# Designing an antibody against a bacterial GIY-YIG protein

The target is a bacterial GIY-YIG domain-containing protein, or possibly one domain of it. The site is a mostly helical surface, bordered by a strand and loops, where charged and nonpolar side chains mingle.

Target sequence: MDTWNVYMVRCSDSSLYTGIAMDVARRVGEHNTNDVLAARYTRARRPVTLVYQEKYDTRSEASIREYEIKQMGRKEKLMLLDAHLALK

Starting antibody Fv: VH: QVQLVESGGGVVKPGGSLRVSCVVSGFNFSVSRMHWVRQAPGKGLEWVSSILLNGSIKNYAESVKGRFTISRDNAKNSLYLQMNSLRAEDTAVYYCARDLQGPGSLFALDPWGQGTLVTVSS VL: QAVVTQPPSVSGAPGQRVIISCTGSGSNSLGNNSVHWYQQLPGTAPKLLIYGSNRRPSGVPDRFSGSKSGTSASLAITGLQAEDEADYYCQSFEIGFVLVFGGGTKLTVL

Predicted complex (target, then binder):
């Protein structure tokens, strides 16, 4: 049972980074601790903290949503984060 | 309960303009992707347009590009479709619908409104 | 351009099983993407019946099921009932965030 996730992390400079992963906790760990596997963007802006996650059935569906989120400005991304926290 | 209620349909001459509206309740509208889908009398469903969040991302079917504008007012829980340069082939019931946005549900539409009829007739 | 094809009609007697097919062509809109199914009863708005190719929303009976293989998807209805008489649409999406509906299938319960 494999799921794909779209996630956002908040970086040390308060910027938001969007990615996809099957195991989000492992991937966030890689961003913070693995100089080979971390993205260049997040490695330069450690620590990063997971702030948003959506689950999808396939890599293709997650990639489509990742692209959509990457087209958002910061205000739109913050609207997603605020809605996520409000549902908690 | 989630509700979507369309209004503003009517009869208009070719080349005319009309705006239809959809008022929503029962969900967090401001973060939802919303869609317009139309159905000509006796015909199938045709996707028209979508809008995400505060309107920064809008998409249109090729058949309506340049003539239709989707918009929203999150403070009023309202979705709009401005239809300009209307043609006979635009005659249809216009539905608003919410995108479910979850596991397996990307671009799945639930729920739909009751629809509002737009008739383009000379 | 993606084309999604359904048979124009299917029929079955009460208690029987019917299958409605949904086949993609052109830009291969069904290949990697989920397929959703809608039921439209006469005179009403469409209602989501199956999403993610095989998931049922709350309230949809388990006699409705969906499956997908490659460029083809199917909706199966078992234990056919009179109230199942409706139009059924499959729907997918393609590159550029365009939604594509099949032409619809009219189910007649005999």
């Amino acid at each position: 049972m494999d799921t794909w996730n779209v996630y956002m992390v908040r970086c040390s400079d308060s910027s938001l980074y969007t990615g996809i992963a099957m195991d989000v906790a492992r991937r966030v760990g890689e961003h913070n601790t693995n100089d080979v596997l971390a993205a260049r963007y997040t490695r330069a802006r450690r620590p990063v903290t997971l702030v948003y996650q959506e689950k999808y059935d396939t890599r293709s569906e997650a990639s489509i949503r990742e692209y959509e989120i990457k087209q958002m400005g910061r205000k739109e991304k913050l609207m997603l984060l605020d809605a996520h926290l409000a549902l908690k | 309960q989630v509700q979507l209620v369309e209004s503003g349909g009517g009869v208009v001459k070719p080349g005319g303009s009309l705006r239809v509206s959809c008022v929503v309740s029962g969900f967090n509208f401001s973060v939802s992707r919303m869609h317009w889908v139309r159905q000509a009398p006796g015909k199938g469903l045709e996707w028209v347009s979508s809008i995400l969040l505060n309107g920064s991302i809008k998409n249109y079917a090729e058949s309506v590009k340049g003539r239709f504008t989707i918009s929203r007012d999150n403070a009023k829980n309202s979705l709009y479709l401005q239809m300009n340069s209307l043609r006979a082939e635009d005659t249809a019931v216009y539905y608003c619908a919410r995108d479910l946005q979850g596991p397996g549900s990307l671009f799945a539409l639930d729920p739909w409104g009751q629809g509002t009829l737009v008739t383009v007739s000379s | 351009q993606a084309v999604v094809t359904q048979p124009p009609s299917v029929s079955g007697a009460p208690g029987q099983r019917v299958i409605i097919s949904c086949t993609g062509s052109g830009s291969n809109s069904l290949g990697n993407n989920s397929v959703h199914w809608y039921q439209q009863l006469p005179g009403t708005a469409p209602k989501l019946l199956i999403y993610g190719s095989n998931r049922r929303p709350s309230g949809v009976p388990d006699r409705f099921s969906g499956s997908k293989s490659g460029t083809s998807a199917s909706l199966a209805i078992t234990g056919l009932q009179a109230e199942d008489e409706a139009d059924y649409y499959c729907q997918s999406f393609e590159i550029g965030f365009v939604l594509v509906f099949g032409g619809g299938t009219k189910l007649t319960v005999l």

Every structure and binding outcome here is computed rather than measured. H: and L: mark the binder's heavy and light chains, and residues without a prefix belong to the target. Numbering is sequential along each chain and follows no antibody scheme. Each mutant is made from and compared with the running best, initially the starting design.

## Mutant 1

Are H:L53W, H:S56R, H:F107S and L:F97M together bad news for binding?

Yes, binding is predicted to weaken. In the starting CDR-H2, H:L53 rests against M72 and E76, and H:S56 hydrogen-bonds to E76. H:F107 and L:F97 both cover I64, the latter also reaching Y67. The mutant cannot be placed reliably, so its contacts are unknown. Removing two aromatic rings from around I64 may be costly, but no single edit can be blamed.

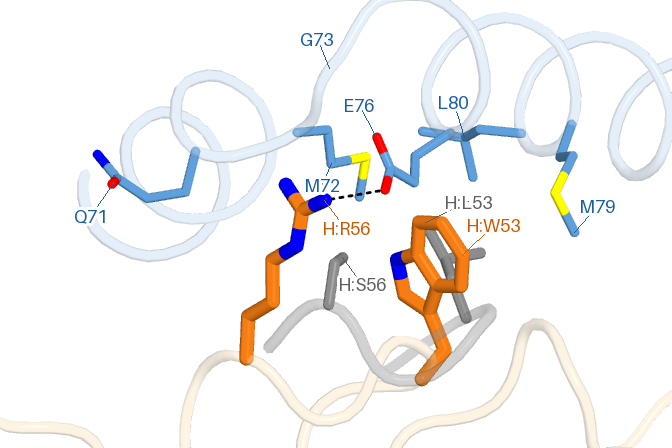
H:L53W and H:S56R near M72 and E76, with old side chains gray, new ones orange and target residues blue. Here and below, any dashes link polar atoms that lie close in one sampled model; the text goes by what most predictions agree on, which may be fewer bonds.

## Mutant 2

What's the binding verdict on H:L53F with L:F97L?

Indifferent: no real change is predicted, and neither edit is kept. H:F53 meets M72 and E76 just as leucine does. In CDR-L3, the smaller L:L97 holds on to I64 but loses Y67. Both positions stay nonpolar, which may be why the pair is tolerated.

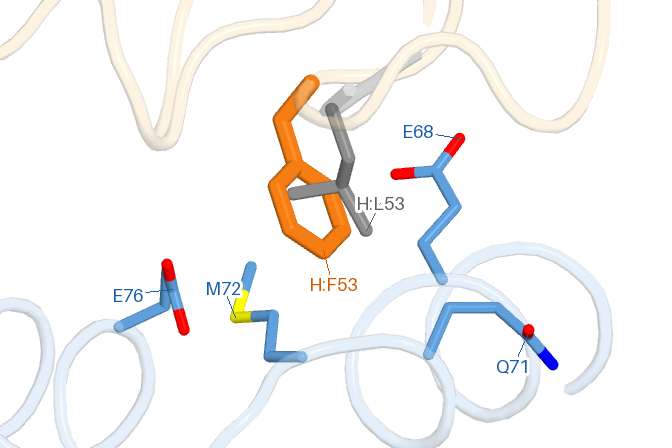
H:L53F beside M72 and E76, with the old binder laid onto the new pose.

## Mutant 3

Is binding lower or higher after H:L52D and H:F107I?

Lower, by prediction. Beforehand, H:L52 in CDR-H2 lies against E68 and M72, and H:F107 in CDR-H3 against I64. Afterward, the binder's position is uncertain. Aspartate could repel E68, and isoleucine may cover I64 less well than a ring does, but these effects cannot be separated.

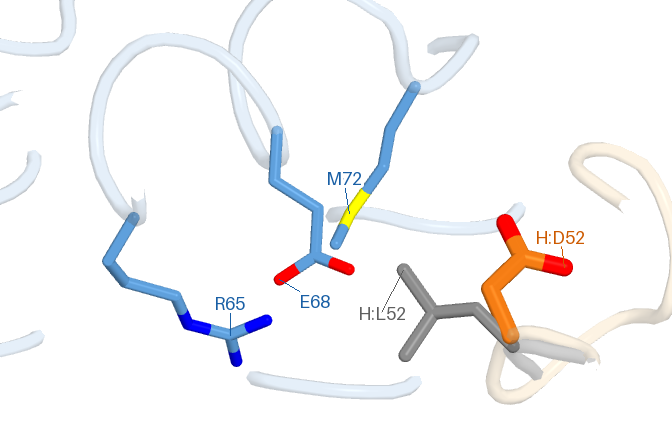
H:L52D near R65, E68 and M72, with the mutant laid onto the earlier pose.

## Mutant 4

Put plainly, does H:L52R help or harm binding?

It harms predicted binding. A positive charge near E68 might seem attractive, yet leucine's contacts with E68 and M72 give way to no dependable arrangement. This lone edit suggests that the spot suits a compact nonpolar side chain better than a long charged one.

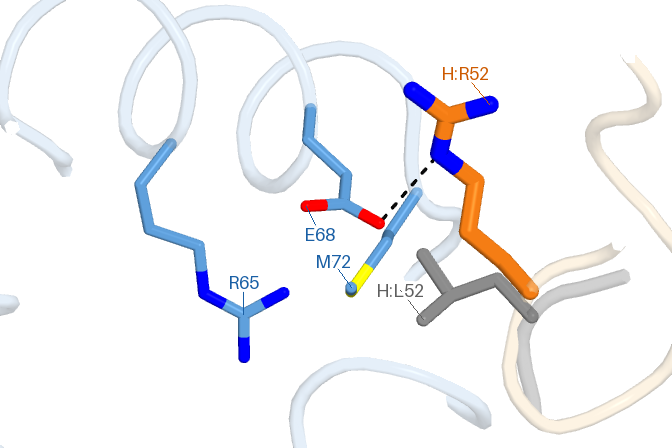
H:L52R with R65, E68 and M72.

## Mutant 5

Could you say whether H:R33S with L:N32H is a favorable change?

No, it is computed to be unfavorable. H:R33 in CDR-H1 forms a salt bridge with E68, despite sitting near the positive R65, while L:N32 in CDR-L1 only grazes T58. The mutant's contacts cannot be trusted, but serine cannot make a salt bridge. That loss is a plausible cause, though the light-chain edit may contribute.

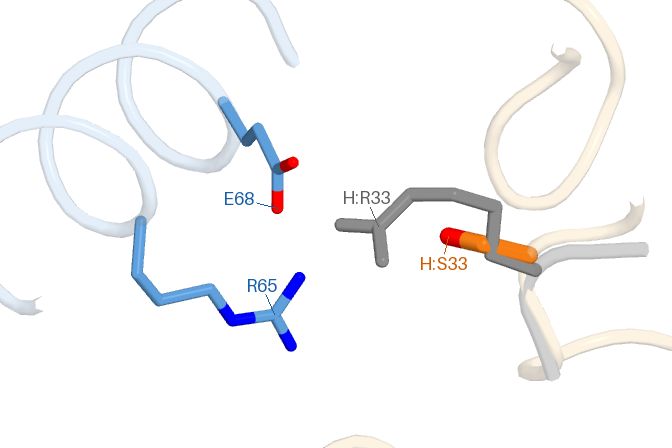
H:R33S beside R65 and E68.

## Mutant 6

May I ask whether H:R33N, H:L52G, H:G102D and H:P103G are bad news for binding?

Yes, weaker binding is expected. The edits remove the charge that pairs with E68, the leucine against E68 and M72, and the CDR-H3 proline against K55. They also add an acid where H:G102 skims K55 and Y56. No convincing complex emerges, perhaps because of the lost contacts or because the new glycines loosen the loops.

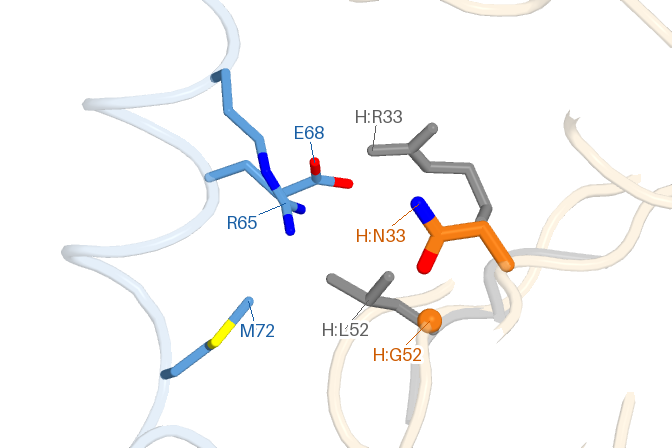
H:R33N and H:L52G near R65, E68 and M72, with the mutant overlaid on the earlier pose.

## Mutant 7

What's the verdict on H:N54R and H:P103D?

Favorable: predicted binding is stronger, and this becomes the running best. In CDR-H2, H:N54 merely leans on E76, whereas H:R54 forms a salt bridge with it. H:D103 keeps proline's contact with K55 and adds a hydrogen bond to its backbone.

The binder also shifts. H:G104 gains a backbone-to-backbone hydrogen bond with K55, and the L:N32 backbone bonds to T58, while L:N33 loses its bond to S60 and L:F93 leaves I64. Better charge pairing and a closer hold on the target's strand may both contribute.

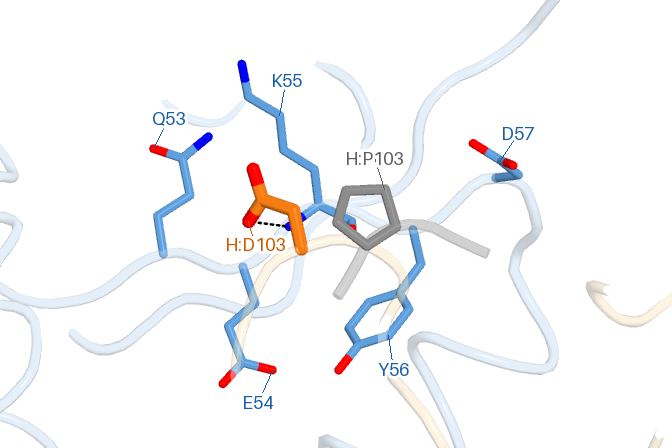
H:P103D beside the target stretch from Q53 to D57.

## Mutant 8

Does H:S30N leave binding lower or higher?

Neither; the prediction is essentially the same, and the running best stands. In CDR-H1, H:S30 only brushes M79, while the larger asparagine settles against it. A polar side chain seems to gain little from touching this methionine.

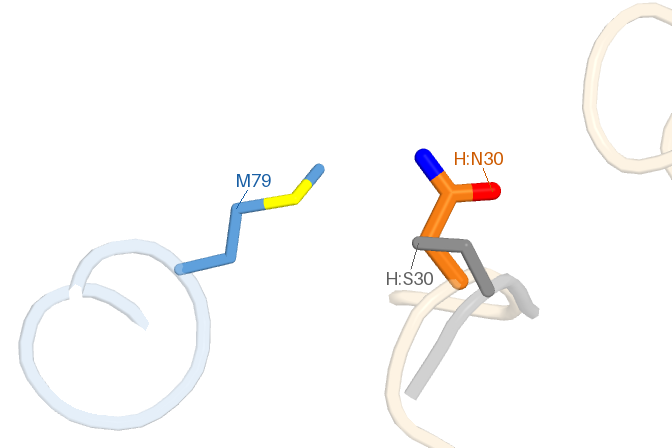
H:S30N next to M79.

## Mutant 9

Do H:L53Y and H:G104S help or harm?

Neither, really: modelled binding holds about level, and the edits are dropped. H:Y53 retains leucine's contact with M72, reaches E68 and hydrogen-bonds to R65. H:S104 preserves the backbone bond with K55, which needs no particular side chain. Elsewhere, H:L106 loses Y56, so gains and losses may cancel.

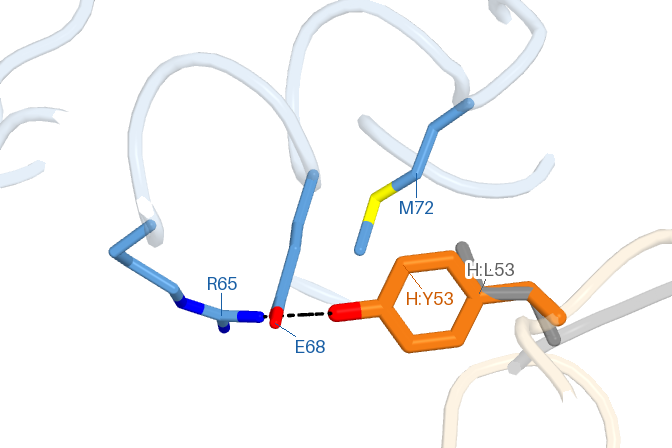
H:L53Y among R65, E68 and M72.

## Mutant 10

Would you call H:L52H favorable for binding?

No, it is predicted to be unfavorable. Leucine lies against E68 in the running best, and so does histidine, so the contacts do not explain the result. A preference for leucine's shape and nonpolar surface would fit this mutant as well as those carrying aspartate, arginine or glycine here.

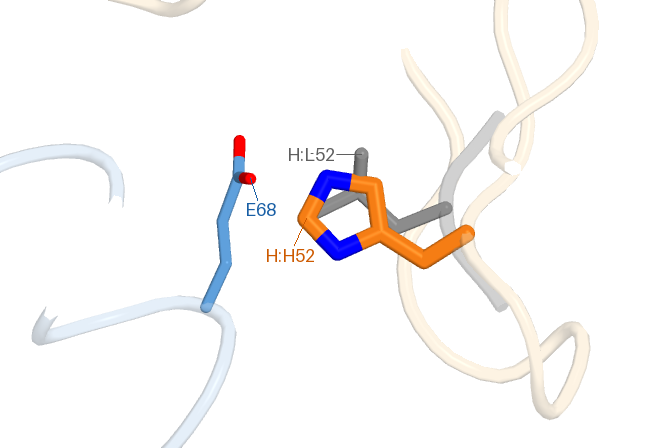
H:L52H beside E68.

## Mutant 11

Is the pairing of H:L53I and H:D103M bad news?

Yes, predicted binding is far weaker. In the running best, H:L53 touches M72, and H:D103 lies against K55 and bonds to its backbone. The mutant has no trustworthy placement. Methionine lacks aspartate's hydrogen-bonding carboxylate, and isoleucine branches closer to the backbone than leucine, so either edit could disturb the fit.

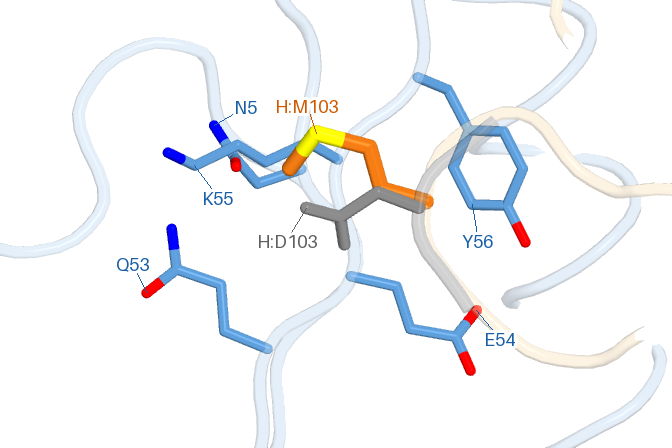
H:D103M near E54, K55 and Y56, with the mutant laid onto the earlier pose.

## Mutant 12

How does the verdict fall on H:R33Y with H:L53K?

Unfavorable: computed binding is much weaker, and the new contacts cannot be established. Tyrosine gives up H:R33's salt bridge to E68, while lysine puts a charge where leucine meets the nonpolar M72. Every mutant replacing H:R33 has fared worse, which points to that bridge, although each also carries other edits.

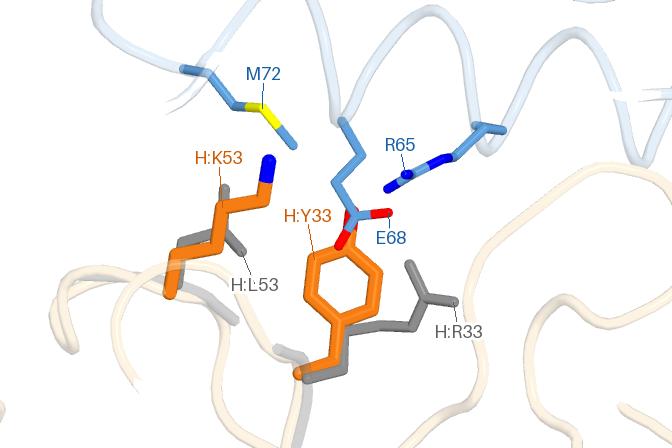
H:L53K and H:R33Y near R65, E68 and M72, with the mutant superimposed on the earlier pose.

## Mutant 13

Is binding lower or higher with H:D103P and L:N32S?

Lower, according to the prediction. Restoring proline removes the side chain that hydrogen-bonds to the K55 backbone. L:N32 bonds to T58 through its own backbone, which serine could in principle do too. That makes the aspartate the likelier loss, but the mutant's structure is too uncertain to confirm it.

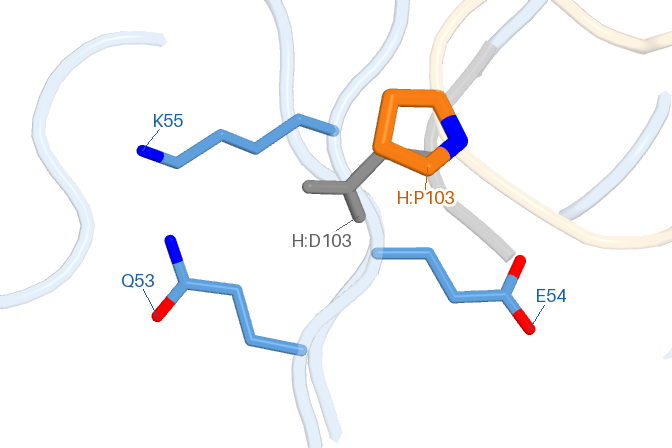
H:D103P alongside Q53, E54 and K55.

## Mutant 14

In plain terms, does H:G104Y help or harm?

It helps greatly in the prediction, and the mutant becomes the running best. Glycine offers only its backbone bond with K55. Tyrosine keeps that bond and spreads against K55, Y56 and D57, although the bond from L:N32 to T58 disappears. The gain belongs to this one edit, probably because a broad ring covers surface that neither glycine nor the serine of mutant 9 can.

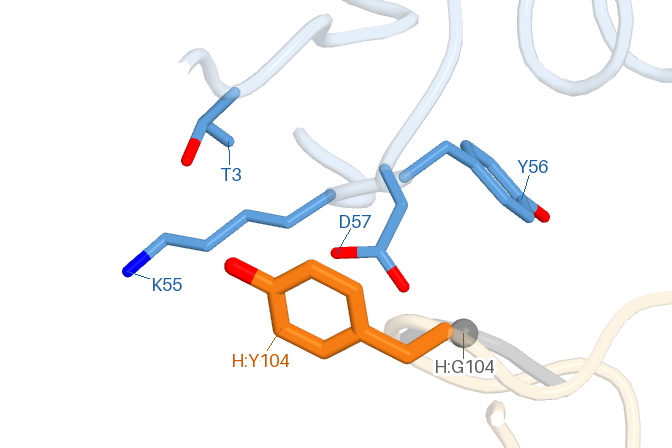
H:G104Y with T3, K55, Y56 and D57.

## Mutant 15

Could you tell me whether H:S30N, H:D99Q, H:Q101F and L:F93Y are favorable together?

Yes, predicted binding improves, and all four edits are kept. In CDR-H3, H:D99 has no lasting target contact, whereas the neutral H:Q99 hydrogen-bonds to E68. H:Q101 hardly reaches E54 and R65, but H:F101 nestles against L80, A83 and L87, a nonpolar helical patch suited to its ring.

In CDR-L3, L:Y93 keeps phenylalanine's contact with E61 and adds a hydrogen bond to it. H:L52 also gains contact with Q71. H:N30 only skirts E76, and that edit alone changes little in mutant 8, so the benefit probably lies among the other three.

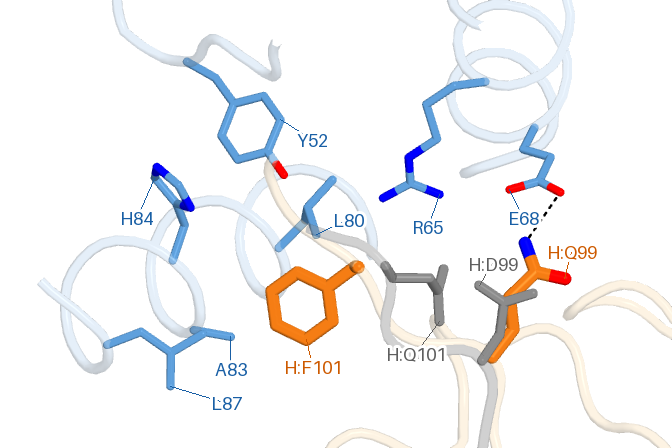
H:Q101F and H:D99Q with target residues including E68, L80, A83 and L87.

## The resulting design

Mutant 15 is the overall best, with a confidently modelled interface and far better predicted binding than the start. It carries H:S30N, H:N54R, H:D99Q, H:Q101F, H:P103D, H:G104Y and L:F93Y.

Final sequence: VH: QVQLVESGGGVVKPGGSLRVSCVVSGFNFNVSRMHWVRQAPGKGLEWVSSILLRGSIKNYAESVKGRFTISRDNAKNSLYLQMNSLRAEDTAVYYCARQLFGDYSLFALDPWGQGTLVTVSS VL: QAVVTQPPSVSGAPGQRVIISCTGSGSNSLGNNSVHWYQQLPGTAPKLLIYGSNRRPSGVPDRFSGSKSGTSASLAITGLQAEDEADYYCQSYEIGFVLVFGGGTKLTVL

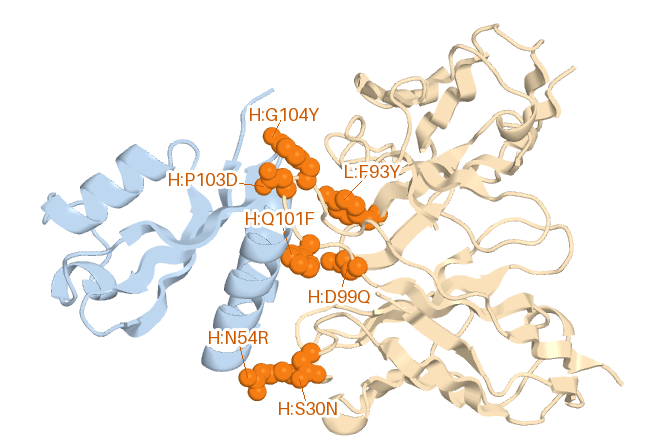
The whole final complex, with the target pale blue, the binder pale orange and side chains that differ from the start as orange spheres.

## What does this target want from a binder?

The predictions favor a CDR-H3 that hydrogen-bonds to the K55 backbone and covers the adjoining surface. Tyrosine at H:104 has the clearest support, while the case for aspartate at H:103 rests on combined edits.

They also favor partners for the target's acids: arginine at H:33 and glutamine at H:99 for E68, arginine at H:54 for E76, and tyrosine at L:93 for E61. None is tested alone. The unedited L:R55 and L:S34 serve D57 and E61 in the same way.

Nonpolar side chains carry much of the rest: leucine at H:52 against E68 and Q71, leucine or an aromatic such as phenylalanine or tyrosine at H:53 against M72, phenylalanine at H:101 on L80, A83 and L87, and H:L106, H:F107 and L:F97 around I64.

The predictions argue against charged or polar replacements for H:L52 and, less directly, against giving up H:R33, H:D103 or H:F107. An extra contact, such as that of H:N30 with M79, is not enough in itself to improve predicted binding.